# Reading the interface of a minibinder against a colicin D domain

The starting design is a 77-residue helical minibinder that rests its second and third helices against a colicin D C-terminal domain-containing protein from Pseudomonadota.

Target sequence: MGLAGGINLYAYAPNPILWTDPLGLSACGVNFNKSQIQKKFKHAEDFGISGSANKQNFEAFEQAMKNHIELPTTVNISGTYRWKQDVIHYFDPKTGLNVMADKSGNFISGWKLSERQIADLVELGNVF

Starting design: DEEEERNKKLEKELKKLIFDLLKKGIEGVEAKKKLLELAEKIYPDEDPDDVVQIMDKAWVKVEKEIKILRKIKKELQ

Computed backbone of the complex, before any changes:
């Protein structure tokens, strides 16, 4: 753990994970609500997470999506989901993976887009 | 299983609807919006992600079938 000398300026110290999400603020600006992670865990295999729906794998799924958002190949596309919900798409054209968050930064969902979904996203800014 | 059979049935119904829209000359974005509207009406309580995936499968299959039919028509001319 970082030794802070107590000034803590813990800002230094500590595990960056604690500081990236203490108030729902993350380094990528997306808040991964625990219940939403659990609800969307069915997509976790697309992000390389296999196995049962349990706390360890929920955390792994969250971390994989955070890593995805921060990749240099991931682009941010301001658009929509289902023509209705305004979202930011964090889309990596190299893998076809997409993560969506609302305009307030709340995680919505994510999965590996089909070729048709990629075409719609690139052309229209909408996933459907 | 029972969920898989329901999804296959709905996929088949959505394919029929897509073909009907295309026969009426409704294509592209307009067709996709109408399809989504119907699918959400049929599945009002489902996770939207699942509805989207079923519709994506149906749309892709219809496009593939249309390409085959177009190739056959050209070869018969």
């Amino acid at each position: 753990m970082g030794l802070a000398g107590g000034i803590n300026l813990y800002a230094y110290a500590p595990n960056p994970i604690l500081w990236t999400d203490p108030l729902g603020l993350s380094a990528c600006g997306v808040n991964f609500n625990k219940s939403q992670i659990q609800k969307k865990f069915k997509h976790a295999e697309d992000f390389g997470i296999s196995g049962s729906a349990n706390k360890q794998n929920f955390e792994a799924f969250e971390q994989a999506m955070k890593n995805h958002i921060e990749l240099p190949t991931t682009v941010n596309i301001s658009g929509t989901y289902r023509w209705k919900q305004d979202v930011i798409h964090y889309f990596d054209p190299k893998t076809g993976l997409n993560v969506m968050a609302d305009k307030s930064g709340n995680f919505i969902s994510g999965w590996k887009l089909s070729e048709r979904q990629i075409a719609d996203l690139v052309e229209l800014g909408n996933v459907f | 299983d029972e969920e898989e059979e329901r999804n296959k049935k709905l996929e088949k119904e959505l394919k029929k609807l897509i073909f009907d829209l295309l026969k009426k000359g409704i294509e592209g974005v307009e067709a996709k919006k109408k399809l989504l509207e119907l699918a959400e009406k049929i599945y009002p309580d489902e996770d939207p992600d699942d509805v989207v995936q079923i519709m994506d499968k149906a749309w892709v299959k219809v496009e593939k079938e249309i390409k085959i039919l177009r190739k056959i028509k050209k070869e018969l001319q």

Binder helix 2 lies along the target's Arg82, Trp83 and Phe128. The following loop and the start of helix 3 present acidic side chains to target Lys40 and Lys42, and helix 3 continues past target Trp111 toward Arg116. All structures and outcomes here are computed predictions, untested by experiment. Each step makes one or two replacements in the binder and compares the result with the running best.

## The contacts around target Phe128

Step 1 is p.Lys32Gln. In helix 2, binder Lys32 packs against target Phe128 and forms a salt bridge with Asp120, while lying near the like-charged Arg116. For the binder carrying this replacement, predicted association is favored over the starting design. Gln32 keeps the packing and hydrogen-bonds to target Trp83 and Asp120, and binder Trp59 now reaches Phe128. Keeping polar contacts without the repulsion may be what helps in this setting. This variant becomes the running best.

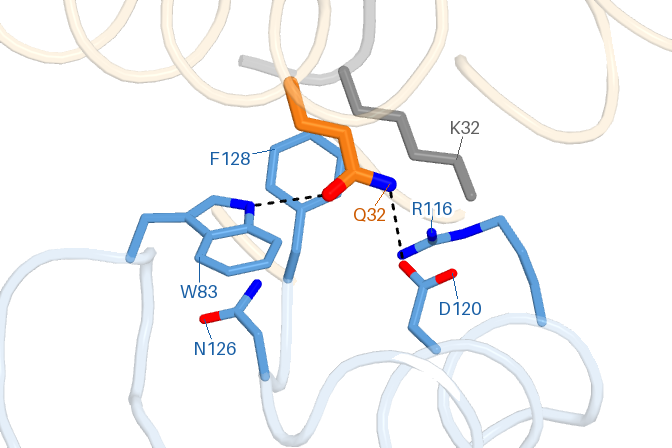
Binder p.Lys32Gln, with the old side chain gray, the new one orange and target residues, including Trp83, Arg116, Asp120 and Phe128, blue. Each close-up shows one of several predicted models, with close polar atoms joined by dashes; only those that persist from model to model count as bonds in the text.

Step 2 is p.Gln53Asn + p.Met55Ala, in helix 3, where Gln53 leans on target Trp111 and Met55 on target Phe128. The computed verdict is that the pair stabilizes binding. Asn53 stays against Trp111 and adds hydrogen bonds to it and to target Gln117, while Ala55 only grazes Phe128. The new bonds may outweigh the reduced packing, though neither replacement is tested alone. Both are carried forward.

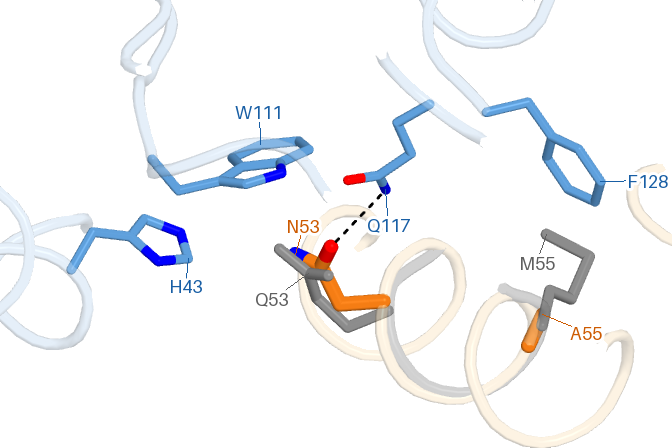
Binder p.Gln53Asn + p.Met55Ala with target His43, Trp111, Gln117 and Phe128.

Step 3, p.Gln32Tyr, replaces the glutamine that bonds to target Trp83 and Asp120 and touches Phe128. There is reason to expect weaker binding. Tyr32 rests against target Arg116 and Phe128, but both hydrogen bonds disappear and binder Trp59 leaves Phe128. The ring's packing apparently fails to repay these losses, and Gln32 stays.

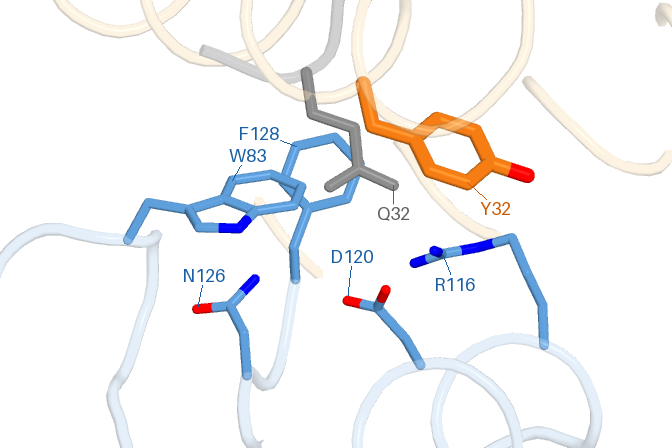
Binder p.Gln32Tyr with target Trp83, Arg116, Asp120 and Phe128.

## Across the two contacting helices

Step 4 is p.Leu36Ile + p.Asp49Met. Binder Leu36 contacts target Arg82 and Phe128. Binder Asp49 nestles against target Lys40, His43 and Trp111, with a salt bridge to Lys40 and hydrogen bonds to His43, Tyr81 and Ser109. The takeaway is that predicted binding deteriorates sharply. The variant cannot be placed reliably on the target, so its contacts are unknown. Methionine cannot reproduce a carboxylate's polar network, which is a plausible cause, but the isoleucine may contribute. Neither is kept.

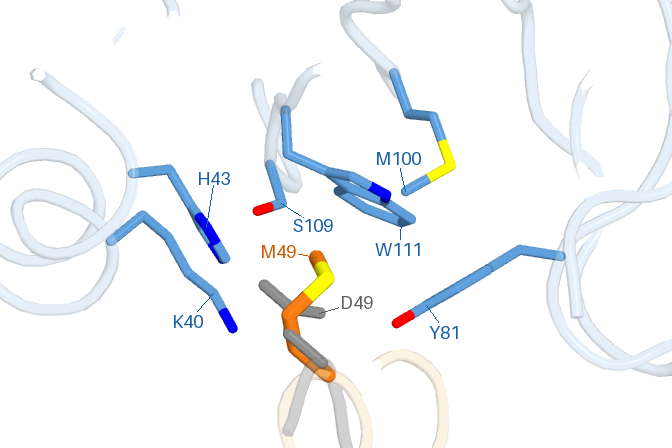
Binder p.Asp49Met with target Lys40, His43, Tyr81, Ser109 and Trp111.

Step 5, p.Gln32Ile, again exchanges the amide that links target Trp83 and Asp120. What happens to modelled binding is that it goes down steeply. Ile32 touches target Arg116 and Phe128 without hydrogen bonding, while binder Val29 loses Trp83 and binder Trp59 loses Phe128. A branched, nonpolar side chain probably costs both the polar contacts and the fit of its neighbors. The running best stands.

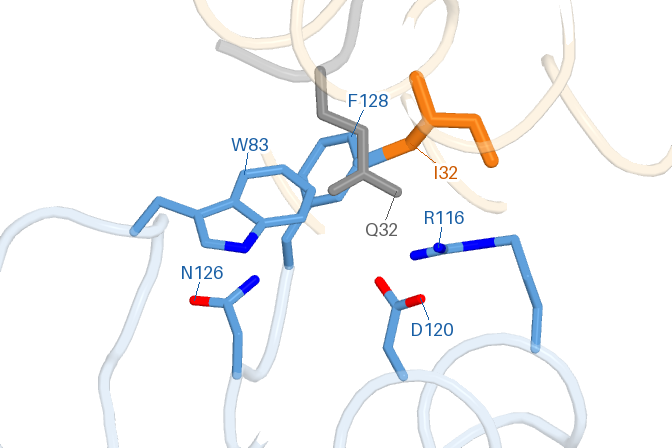
Binder p.Gln32Ile with target Trp83, Arg116, Asp120 and Phe128.

Step 6, p.Gln32Glu, turns that same amide into an acid of similar shape. Predicted affinity comes out about flat. Glu32 retains the target Trp83 bond and Phe128 contact and gains a salt bridge to Arg116, but sits near the negative Asp120. Attraction and repulsion may cancel, and Gln32 is retained.

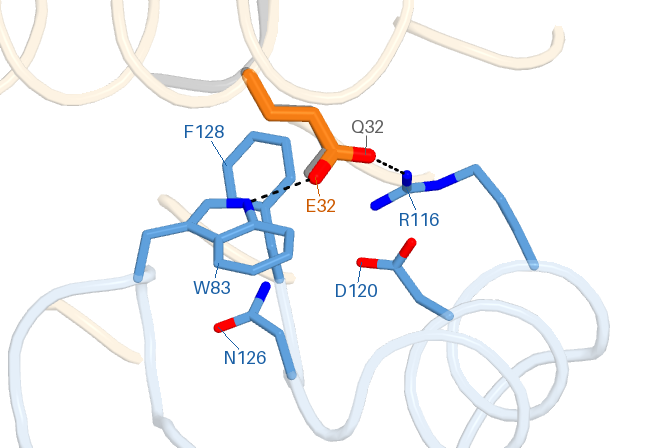
Binder p.Gln32Glu with target Trp83, Arg116, Asp120 and Phe128.

## Farther along helix 3

Step 7 is p.Leu76Glu, near the binder's C-terminus, where the leucine has no lasting contact with the target. Predicted association is on par with the running best. The glutamate makes no steady contact either, which probably explains the indifference, and it is not adopted.

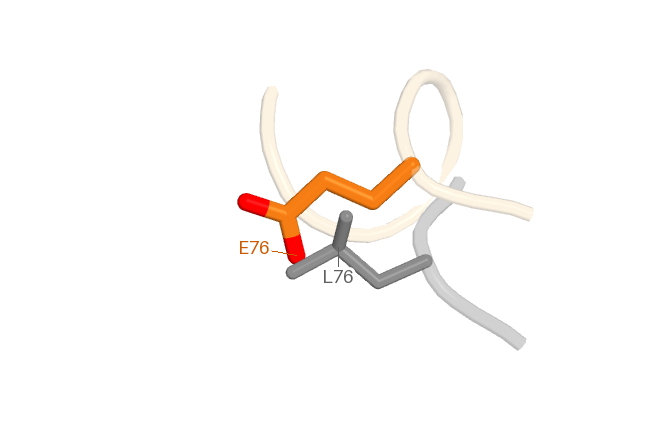
Binder p.Leu76Glu, with no target residue near enough to draw.

Step 8, p.Val60Pro, changes another helix 3 residue without a steady target partner. The computed verdict is stabilizing for binding. Pro60 has no partner either, but binder Trp59 gains packing against target Arg116, while binder Gln32 loses its bond to Asp120. Proline tends to bend or disrupt helices and might reposition its neighbor, although the contacts do not establish the cause. The running best now includes Pro60.

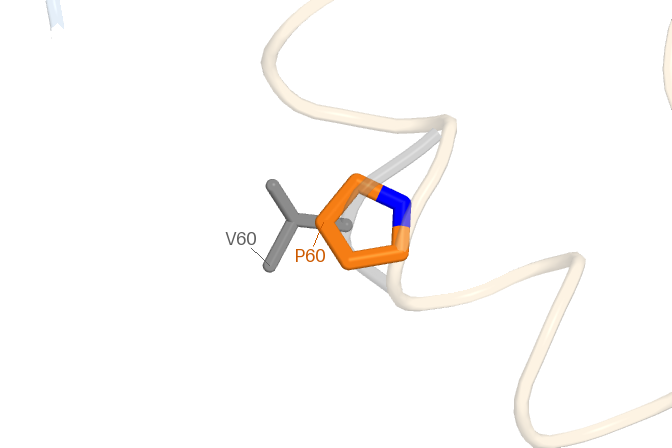
Binder p.Val60Pro, with no target residue near enough to draw.

## The loop, the start of helix 3 and outlying positions

Step 9 is p.Asp49Gln, at the aspartate that pairs with target Lys40 and hydrogen-bonds to His43, Tyr81 and Ser109. There is reason to expect much weaker binding. Gln49 merely rests against target Tyr81 and Trp111, and binder Val52 loses Tyr81. This single replacement suggests that the site needs a short, charged side chain, and that being polar is not enough. Asp49 stays.

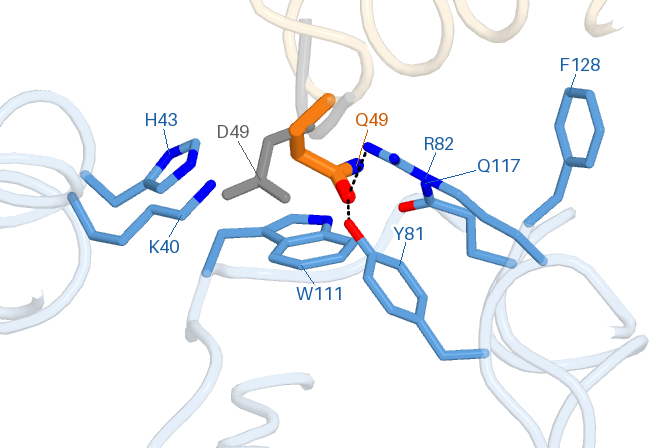
Binder p.Asp49Gln with target Lys40, His43, Tyr81 and Trp111.

Step 10 is p.Pro48Val + p.Val52Ala. Binder Pro48 touches target Arg82, and Val52 fits among target Tyr81, Arg82 and Phe128. Here the takeaway is a large drop in predicted binding. Val48 still meets Arg82, but Ala52 reaches only Phe128. Binder Leu35 loses Phe128 and binder Asp49 loses its backbone hydrogen bond with Tyr81, although binder Asp47 and Asp50 gain packing against target Lys42. A gap at position 52 is a likely cause, but the two effects cannot be separated. Both replacements are dropped.

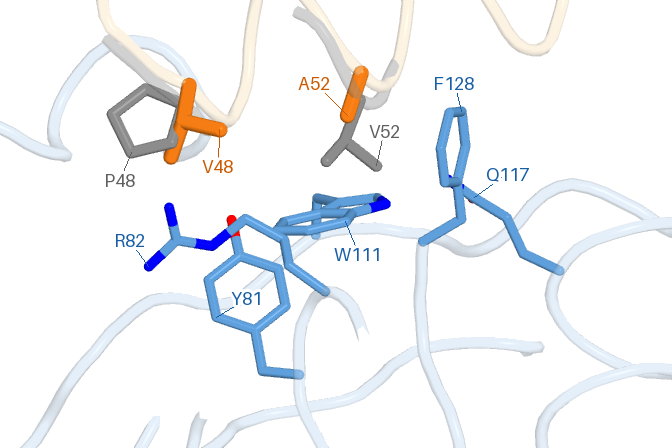
Binder p.Pro48Val + p.Val52Ala with target Tyr81, Arg82, Trp111 and Phe128.

Step 11, p.Asn7Asp + p.Ala58Val, alters positions in helices 1 and 3 that make no regular target contact. Modelled binding stays roughly put. The new side chains also remain out of the interface, presumably the reason, and neither is carried forward.

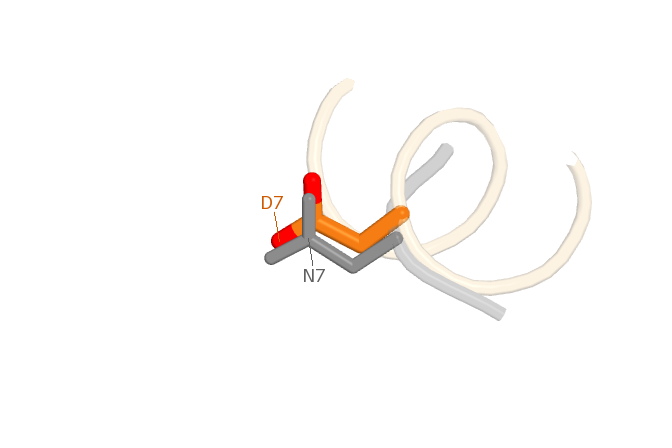
Binder p.Asn7Asp, with no target residue near enough to draw.

Step 12 is p.Pro48Trp + p.Asp50Tyr, replacing the proline against target Arg82 and the aspartate paired with target Lys42. Predicted affinity is down. Trp48 maintains contact with Arg82, but Tyr50 finds no steady partner. Binder Ala55 leaves target Phe128, while binder Gln32 regains its bond to Asp120. The missing salt bridge may be responsible, as may the loss of a proline suited to a helix's first turn. The pair is set aside.

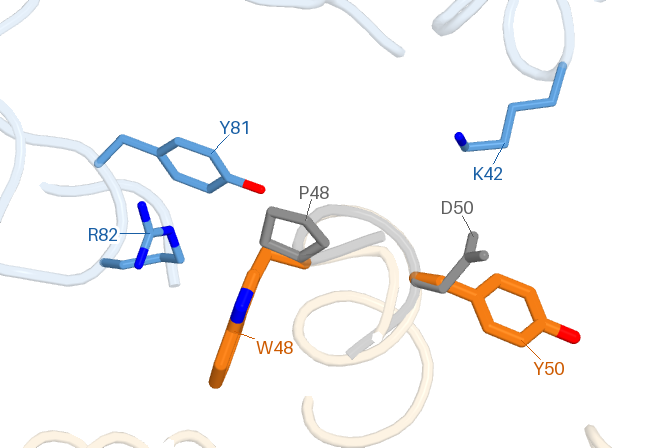
Binder p.Pro48Trp + p.Asp50Tyr with target Lys42, Tyr81 and Arg82.

Step 13, p.Asp47Gly, changes the loop residue that forms salt bridges with target Lys40 and Lys42. Predicted association is strongly disfavored relative to the running best. Gly47 holds neither lysine, and binder Asp49 loses its backbone bond with target Tyr81. New contacts from binder Gln32 to target Asp120 and binder Asp56 to target Arg116 do not compensate. Lost charge and a looser loop probably both matter, and Asp47 remains.

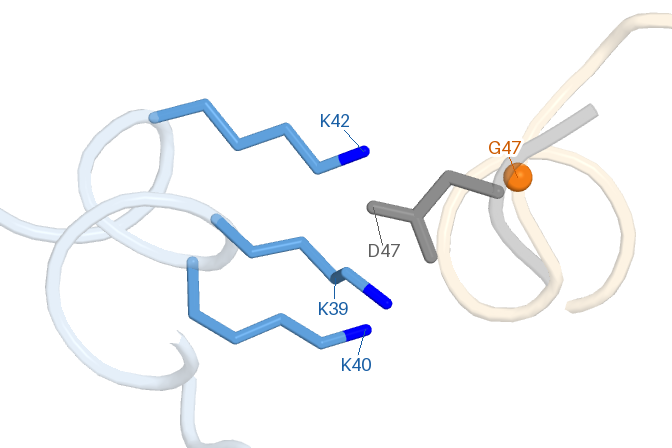
Binder p.Asp47Gly with target Lys39, Lys40 and Lys42.

## Helix 2 and the target Arg116 region

Step 14, p.Gln32Lys, restores the starting residue where glutamine now bonds to target Trp83 and touches Phe128. The computed verdict is neutral for binding. Lys32 keeps Phe128 and trades the Trp83 bond for a salt bridge to target Asp120, while binder Trp59 loses target Arg116. The contrast with step 1 suggests that glutamine's advantage depends on the surrounding sequence, which has since changed. Gln32 stays.

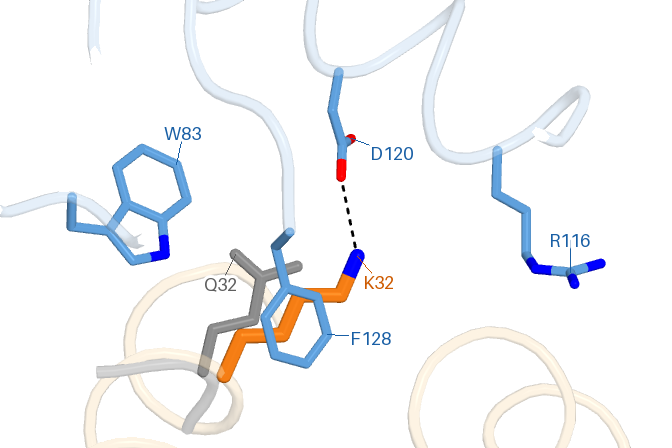
Binder p.Gln32Lys with target Trp83, Arg116, Asp120 and Phe128.

Step 15 is p.Glu40Gln, at a helix 2 glutamate paired with target Lys84. Binding is expected to be neither stronger nor weaker. Gln40 has no steady partner, and binder Leu35 slips off target Phe128. The salt bridge may be worth little, as is common when water competes for the charges. The running best keeps Glu40.

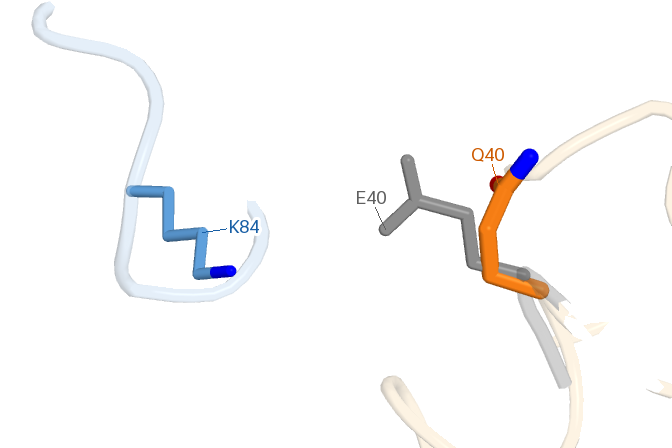
Binder p.Glu40Gln with target Lys84.

Step 16, p.Trp59Asp, replaces the helix 3 ring lying against target Arg116 and Phe128. The takeaway is that predicted binding deteriorates. Asp59 touches Arg116 and forms a salt bridge with it, but neither it nor binder Ala55 reaches Phe128. Broad aromatic packing seems more useful here than another charge pair, so Trp59 stays.

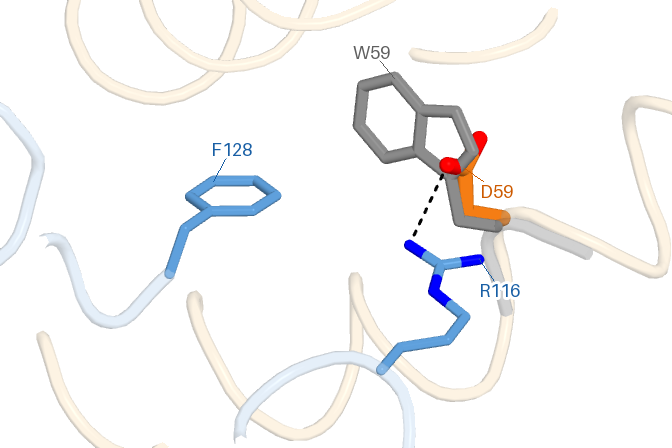
Binder p.Trp59Asp with target Arg116 and Phe128.

## The interface as a whole

The best design of the series carries p.Lys32Gln + p.Gln53Asn + p.Met55Ala + p.Val60Pro. Its predicted binding is far better than that of the start, and its interface is modelled with confidence.

Final design: DEEEERNKKLEKELKKLIFDLLKKGIEGVEAQKKLLELAEKIYPDEDPDDVVNIADKAWPKVEKEIKILRKIKKELQ

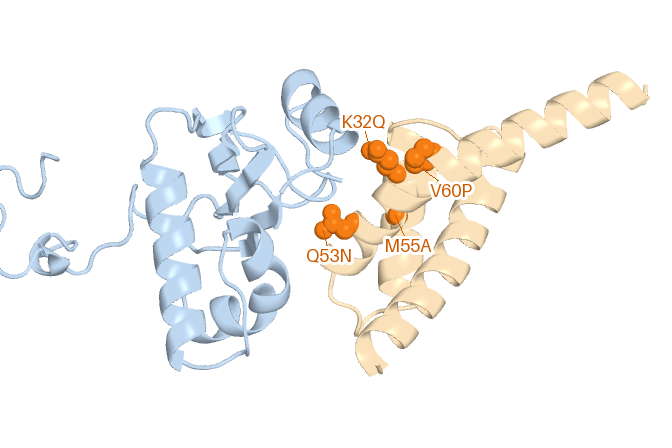
The final complex, with the target pale blue, the binder pale orange and side chains that differ from the start as orange spheres.

The predictions favor a binder with short acidic side chains at positions 47 and 49, the first spanning target Lys40 and Lys42 and the second bonding to Lys40, His43, Tyr81 and Ser109. Around target Arg82, Arg116 and Phe128 they favor nonpolar packing, from binder Trp59 and probably Leu36, Pro48 and Val52. Those last three, like binder Asp50 and the favorable combination of Asn53 with Ala55, are supported only by paired replacements.

Binder position 32 is predicted to do best with a flexible polar side chain that bonds to target Trp83 or Asp120: glutamine, or in some settings glutamate or lysine. Binder Pro60 appears to help indirectly, while positions 7, 40, 58 and 76 tolerate the changes tried. The predictions argue against removing the acid at 47 or 49, placing tyrosine or isoleucine at 32, and trading the ring at 59 for aspartate, and they suggest caution about shrinking Val52.